Review of a minibinder against an Ignavibacteria DUF4296 protein

The starting design is a 66-residue minibinder that lays two helices against a DUF4296 domain-containing protein from Ignavibacteria. Every structure and outcome here comes from computational prediction, with nothing measured at the bench.

Target sequence: MKPVKKDSKIILCSLILLFFSLSCNKNKLSEDVAVKVYVEKIVVEEKYATQPDSIVFYKSKIFSKYNTSEEALKLFMYDLGFKSEFWNNFFKKADEYLIQLKKDRVID

Starting binder: EEDEPISDAELIAALASLFGFPPDGDPEEIERLLRKVRPAVRLAARFTRRARRIVRGDPSLAPSRA

Predicted starting complex, target first:
């Protein structure tokens, strides 16, 4: 059953507020770390697209490596999504990192 | 270099990848969210397409892989 339009708006706002409260901002991602985590996540998803168990395993290793979580990354990206000029800089850095990973043969 | 236009399906997939929103949610709510974050979602979709080309389509990095 679909929620009604007005109920969906109220539920969405409540969920957003709840997520911010649960995070407590105890492990906020820096932009440089967020770039690396995001790029490595996408690479794993594309490399192991037909192997969902491998995706889960390697994503877990990425989050552990940077001492962060998928939720922290989502919160960073959500906040970034409202700041259009910072989006270009973020993805410029992401593209540079992706090229560096290929150049260093980290990506087979 | 300029890529091919990003499809609506690629935009919806990028939205889900960025924010964890379900891609099969209410199309009207998805459209309203895309309107707010469309530039970021478009950039994310282009990045994902580039990453796919590098990971899957680079014969120098995977010359004998299936």
């Amino acid at each position: 059953m679909k929620p009604v339009k007005k109920d969906s708006k109220i539920i969405l706002c409540s969920l957003i507020l709840l997520f911010f409260s649960l995070s407590c901002n105890k492990n906020k991602l820096s932009e440089d770390v967020a770039v690396k985590v995001y790029v490595e996540k996408i690479v794993v998803e594309e490399k192991y697209a037909t192997q969902p168990d491998s995706i889960v395993f390697y994503k877990s290793k990425i989050f552990s490596k940077y001492n962060t979580s998928e939720e922290a990354l989502k919160l960073f990206m959500y906040d970034l999504g409202f700041k259009s000029e910072f989006w270009n800089n973020f993805f410029k850095k992401a593209d540079e990192y992706l090229i560096q990973l290929k150049k260093d043969r980290v990506i087979d | 270099e300029e890529d091919e236009p990003i499809s609506d399906a690629e935009l919806i997939a990028a939205l889900a990848s960025l924010f964890g929103f379900p891609p099969d949610g209410d199309p009207e709510e998805i459209e309203r969210l895309l309107r707010k974050v469309r530039p970021a979602v478009r950039l994310a979709a282009r990045f994902t397409r580039r990453a796919r080309r590098i990971v899957r389509g680079d014969p120098s990095l995977a010359p004998s892989r299936a």

The binder's short first helix sets Leu18 and Phe19 against the target's Tyr38, Met77 and Tyr78. Its longer second helix runs from the target's Phe82 and Trp87 across Phe91 and Leu98 to Ile107, with arginines pairing with the target's Glu46 and Asp95. This is the first working design, against which candidates are judged until one displaces it. Replacements are always in the binder.

The first candidate has isoleucine in place of Phe19, which rests on the target's Met77 and Tyr78, and glutamine in place of Glu28, which has no steady contact. The predicted affinity class is unaltered. Ile19 keeps both partners, so a branched hydrophobe appears to serve as well as a ring.

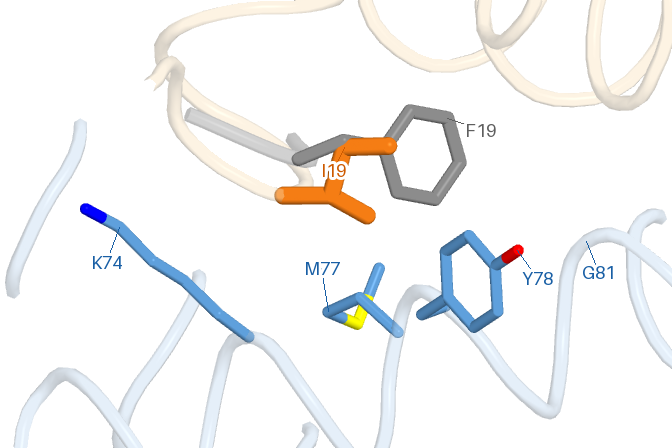
Isoleucine in place of Phe19 near target Met77 and Tyr78, with the old side chain gray, the new one orange and target residues blue. Dashes in these pictures mark polar contacts in a single prediction; a bond that most other predictions lack is treated as absent in the text.

Next come phenylalanine in place of Leu18, which lies against the target's Tyr38, and methionine in place of Arg52, which forms a salt bridge with the target's Glu46. The result is a predicted affinity loss. Phe18 reaches further, to the target's Met77 and Trp87, but Met52 cannot pair charges, and the binder's Ser17 and Arg56 lose their polar links to the target. Either added bulk or lost polar contacts could be responsible.

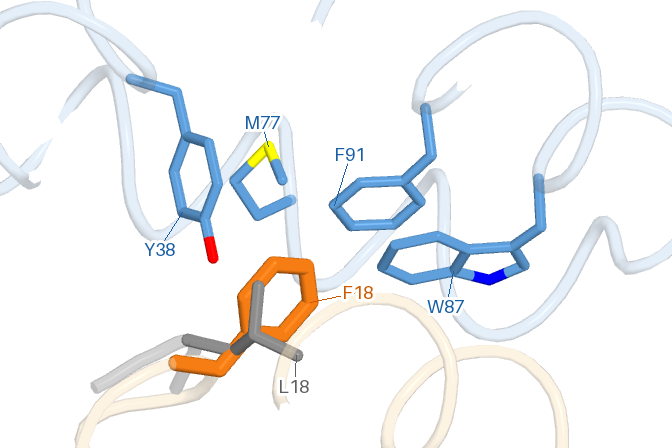
Phenylalanine in place of Leu18, with target Tyr38, Met77, Trp87 and Phe91.

Another candidate puts leucine in place of Phe21, a loop residue without a steady partner, and glutamate in place of Arg50, which touches the target's Leu98 and pairs with its Asp95. With these in place, predicted binding stays level. Glu50 only grazes Leu98, suggesting that the salt bridge is dispensable.

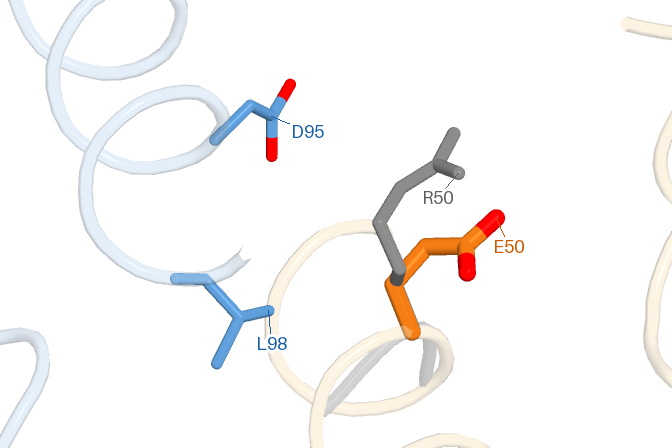
Glutamate in place of Arg50, with target Asp95 and Leu98.

Aspartate in place of that same Arg50 comes with leucine in place of Val55, which nestles among the target's Val43, Glu46, Lys47 and Ile107. This is likely on par with the working design. Leu55 keeps all but Lys47, and Asp50 brings a like charge near Asp95 at no evident net cost.

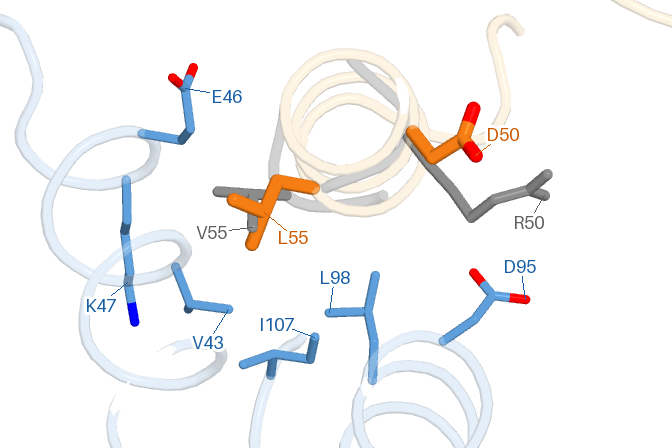
Leucine in place of Val55 and aspartate in place of Arg50, with target Val43, Glu46, Asp95 and Ile107.

Glutamate goes in place of Lys36, which leans on the target's Phe82, and alanine in place of Leu61, which has no regular partner. Predicted affinity remains in the same class. Glu36 hardly reaches Phe82, so that contact probably contributes little.

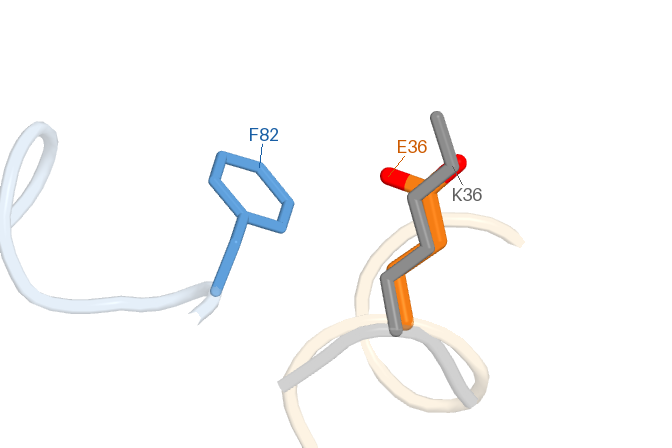
Glutamate in place of Lys36, beside target Phe82.

Serine in place of the unengaged Phe21 is paired with threonine in place of Arg52, a salt-bridge partner of the target's Glu46. The prediction is affinity parity. Thr52 hydrogen-bonds to Glu46, which methionine could not do, so a neutral donor may be enough here.

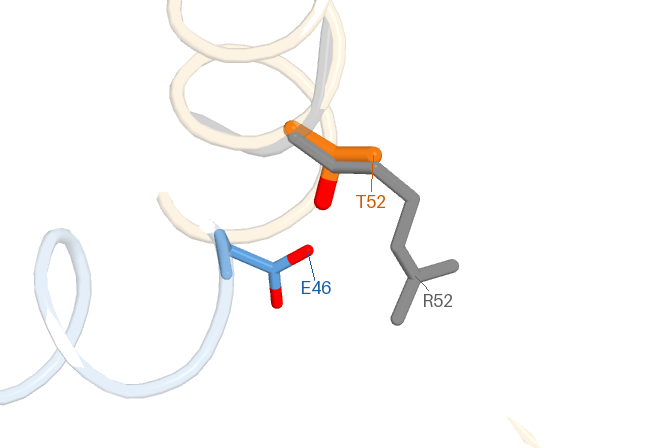
Threonine in place of Arg52, beside target Glu46.

The following candidate has tyrosine in place of Phe47 and glutamine in place of Arg50, the partner of the target's Asp95. Phe47 fills a pocket lined by the target's Tyr38, Val39, Ile42, Phe91, Ala94, Asp95 and Leu98. With both replacements, predicted binding falls. Tyr47 retains only Phe91, Gln50 makes no steady contact, and the binder's Ala51 leaves Leu98. Since position 50 tolerates even acidic residues, the likelier cause is a hydroxyl that the largely nonpolar pocket cannot accommodate.

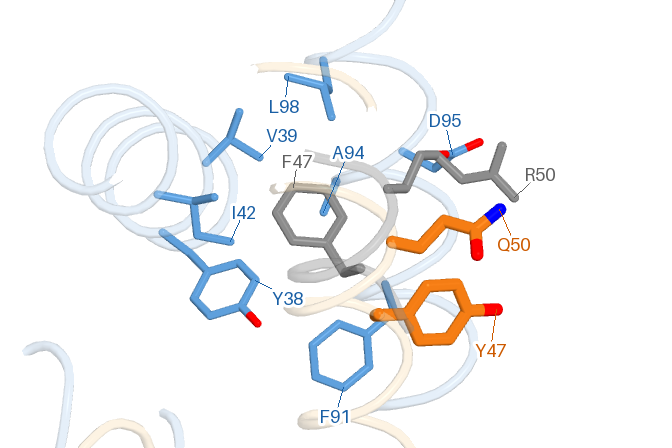
Tyrosine in place of Phe47 and glutamine in place of Arg50, with target Tyr38, Ile42, Phe91, Asp95 and Leu98.

Methionine in place of Glu29 and asparagine in place of Ser60 alter positions with no lasting target contact. The candidate likely binds about as well as the working design. Neither new side chain engages the target.

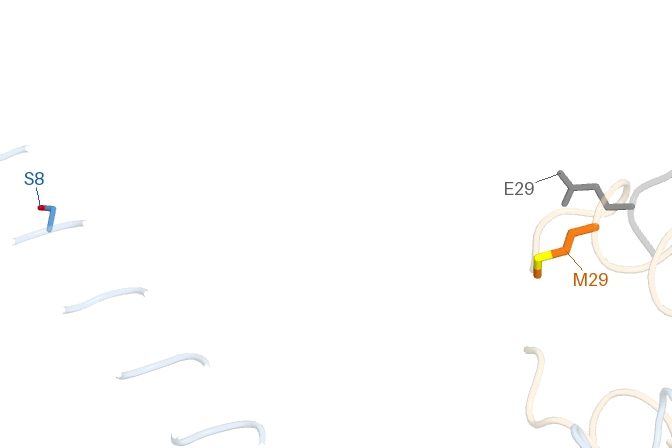
Methionine in place of Glu29, with target Ser8.

Proline goes in place of Leu43, which covers the target's Trp87, Asn88 and Phe91, and glycine in place of Ala44, which also touches Phe91. The modelled affinity class is unchanged. Pro43 keeps only Phe91, and Gly44 just brushes it. Meanwhile the binder's Ser17, Leu18 and Pro39 gain the target's Tyr38, Phe91 and Ser84 respectively, though Ser17 loses a hydrogen bond to the target's Lys41. Gains and losses may cancel.

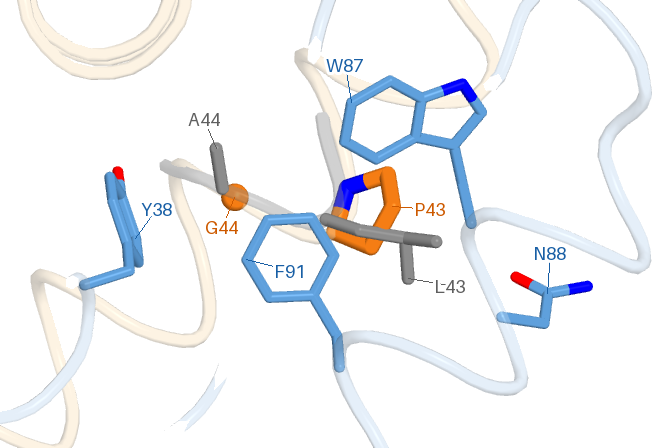
Proline in place of Leu43 and glycine in place of Ala44, with target Trp87, Asn88 and Phe91.

Glycine in place of Ala44, beside the target's Phe91, returns with histidine in place of Val37, which touches the target's Gly81. This brings a large predicted affinity gain, and the candidate becomes the working design. His37 lies against the target's Phe82, and the shifts at Ser17, Leu18 and Pro39 recur. Their appearance in both glycine candidates suggests that losing the methyl lets the binder settle differently. The ring contact may add to that, but neither replacement is tested alone.

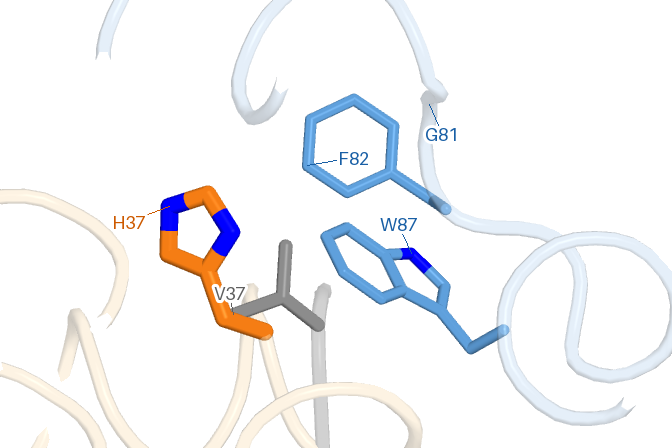
Histidine in place of Val37, with target Gly81, Phe82 and Trp87.

On this background, serine goes in place of the contact-free Glu1, and proline in place of Leu43, which spans the target's Trp87, Asn88 and Phe91. Predicted binding rises, and both are carried forward. Pro43 again touches only Phe91, while the binder's Pro39 gains the target's Phe82 and smaller adjustments remove contacts at Ser17 and Leu18. Proline may suit this early part of the helix, but the contacts do not clearly explain the gain.

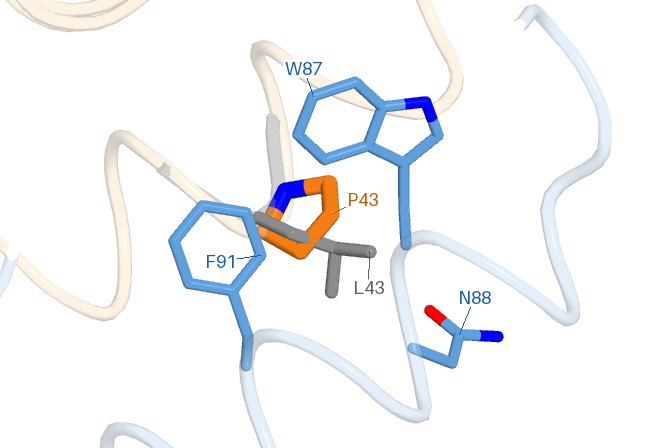
Proline in place of Leu43, with target Trp87, Asn88 and Phe91.

Leucine in place of Gly44, which skims the target's Phe91, comes with tryptophan in place of Ala62, which skims its Lys102. This is likely a far poorer binder than the working design. Leu44 meets the target's Tyr38 and Phe91, and Trp62 its Glu46 and Lys47, but the binder's Leu18 loses Phe91 and Pro39 loses Phe82 and Ser84. Leucine plausibly props apart surfaces that glycine lets close, though tryptophan may share the blame.

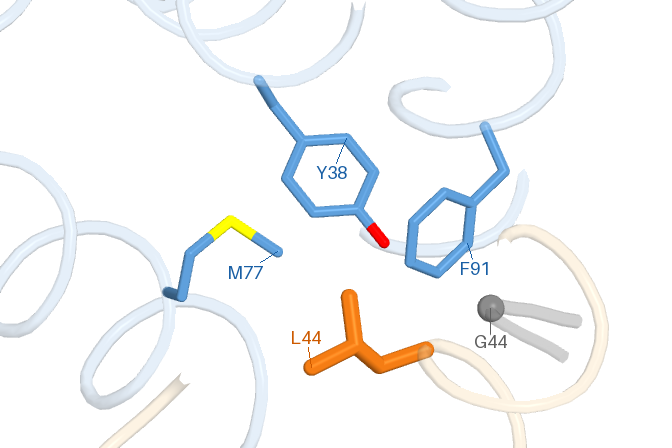
Leucine in place of Gly44, with target Tyr38, Met77 and Phe91.

Aspartate goes in place of Thr48, lightly touching the target's Ile42 and Glu46, and valine in place of Ile54, which sits against its Leu98, Lys102 and Ile107. The predicted affinity class is severely compromised. No reliable bound arrangement emerges, so contacts cannot be read. Charge repulsion near Glu46 and reduced hydrophobic coverage are both possible causes.

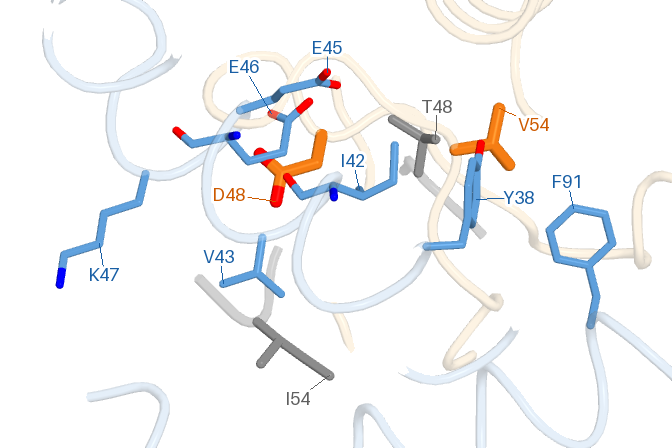
Valine in place of Ile54 and aspartate in place of Thr48, overlaid on the earlier pose with target Ile42, Val43, Glu45 and Glu46.

Valine in place of Phe21, which now touches the target's Tyr78, accompanies glycine in place of Ala51, which touches its Leu98. A large affinity loss is predicted. Again the binder cannot be placed with confidence. Glycine could weaken the helix as well as remove a methyl contact, while valine might forfeit Tyr78.

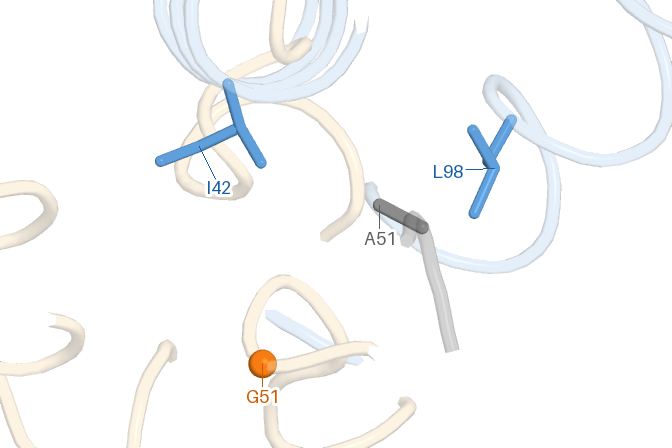
Glycine in place of Ala51, overlaid on the earlier pose with target Ile42 and Leu98.

Methionine goes in place of Phe21, next to the target's Tyr78, and tyrosine in place of Ala40, which rests on its Trp87. With these in place, predicted binding falls steeply. Met21 has no steady partner. Tyr40 hydrogen-bonds to the backbone of the target's Gly81 and touches its Ser84 and Trp87, but the binder's Pro39 loses Phe82 and Ser84. Crowding at position 40 and the missing ring at 21 could each matter.

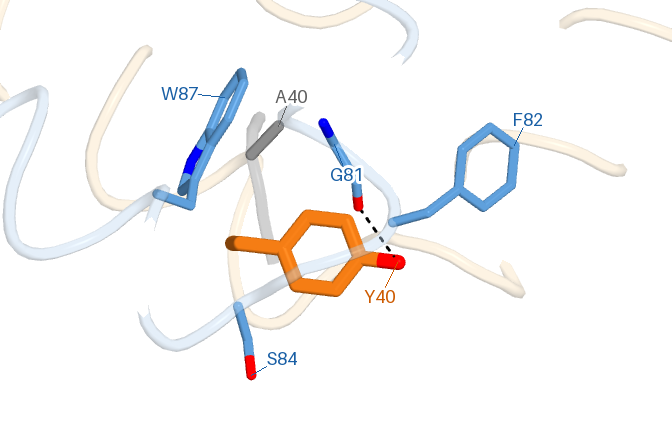
Tyrosine in place of Ala40, with target Gly81, Phe82, Ser84 and Trp87.

Tyrosine in place of Phe21, against the target's Tyr78, is combined with leucine in place of Pro43, against its Phe91. The candidate likely matches the working design, which is retained. Tyr21 keeps Tyr78 and adds a hydrogen bond to it. Leu43 recovers the target's Trp87 and Asn88 as the binder's Pro39 loses Phe82. Proline therefore seems not to be essential, although tyrosine could be compensating.

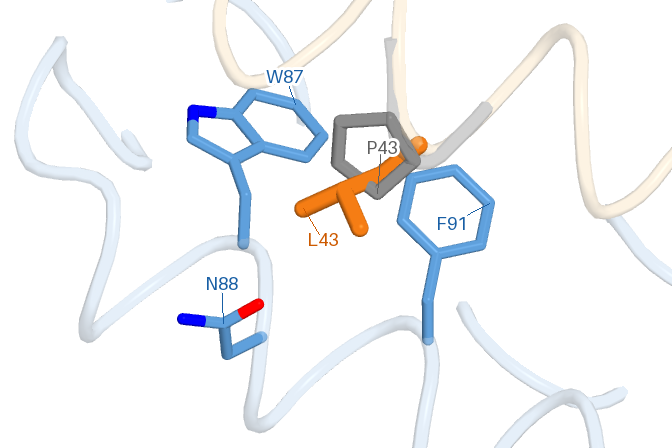
Leucine in place of Pro43, with target Trp87, Asn88 and Phe91.

Isoleucine in place of Ala40, on the target's Trp87, comes with histidine in place of Arg56, which forms a salt bridge with its Glu46. The predicted affinity class drops sharply. Ile40 turns to the target's Leu80, Gly81 and Phe91, and His56 scarcely reaches Glu46. The binder's Leu18, Phe19 and Pro39 each lose an aromatic partner, despite new contacts elsewhere. Bulk at position 40 again looks disruptive, though the lost salt bridge may contribute.

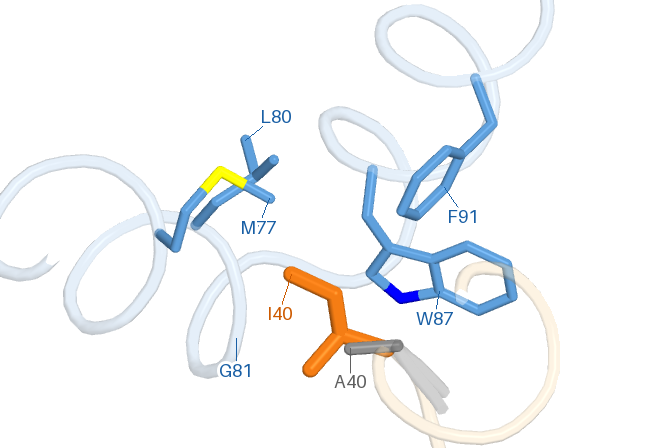
Isoleucine in place of Ala40, with target Leu80, Gly81, Trp87 and Phe91.

Tryptophan goes in place of Leu18, seated among the target's Tyr38, Met77 and Phe91, and glycine in place of Ala62, at the edge of its Lys102. The predicted affinity loss is large. Trp18 hydrogen-bonds to Tyr38 but gives up Phe91, and Gly62 makes no steady contact. The binder's Phe19 and His37 lose the target's Trp87 and Phe82. As with phenylalanine earlier, a ring at position 18 may be too large.

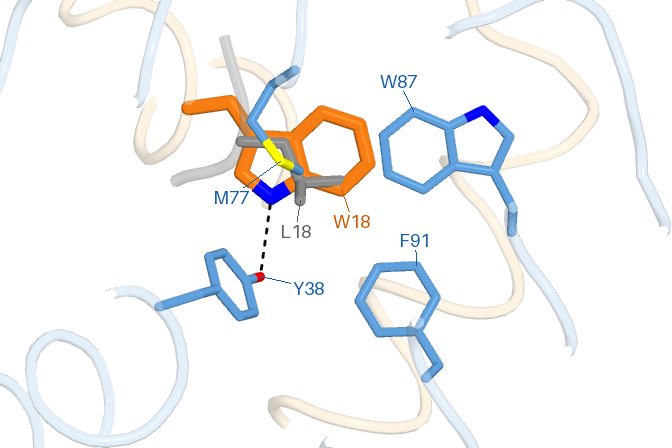
Tryptophan in place of Leu18, with target Tyr38, Met77, Trp87 and Phe91.

The best design overall carries Ser1, His37, Pro43 and Gly44. It is predicted to bind far better than the start, with a confidently modelled interface.

Final binder: SEDEPISDAELIAALASLFGFPPDGDPEEIERLLRKHRPAVRPGARFTRRARRIVRGDPSLAPSRA

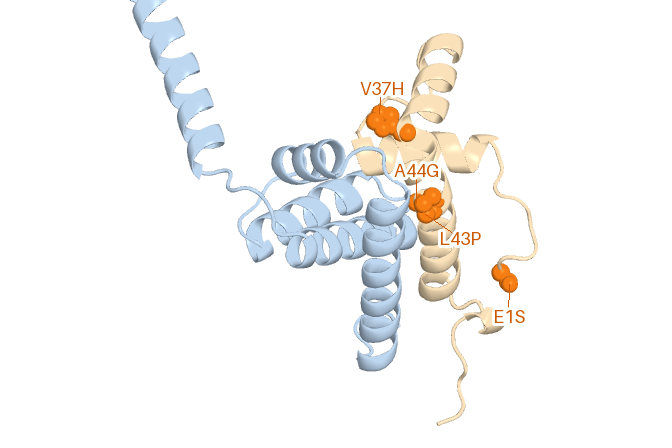
The final complex, with the target pale blue, the binder pale orange and side chains that differ from the start as orange spheres.

Because replacements come in pairs, preferences at single positions remain inferences. The predictions favor phenylalanine at binder position 47, in the pocket between the target's Tyr38, Ile42, Phe91 and Leu98, with Ala51, Ile54 and Val55 extending nonpolar contact toward the target's Ile107. On the other side they favor binder Leu18, a hydrophobe at 19, an aromatic ring at 21 beside the target's Tyr78, and histidine at 37 against its Phe82. Binder positions 40 and 44 do best small, as alanine and glycine, while 43 accepts proline or leucine. The target's Glu46 appears to want hydrogen-bond donors or positive charge from binder positions 52 and 56, whereas charge at 36 and 50 seems to matter little.

The predictions argue against bulk at binder positions 18, 40 and 44 and a hydroxyl at 47, and more tentatively against an acid at 48 or trimming 51 and 54. Extra contacts from a larger side chain are a poor guide here, as they repeatedly come with lost contacts at neighboring positions.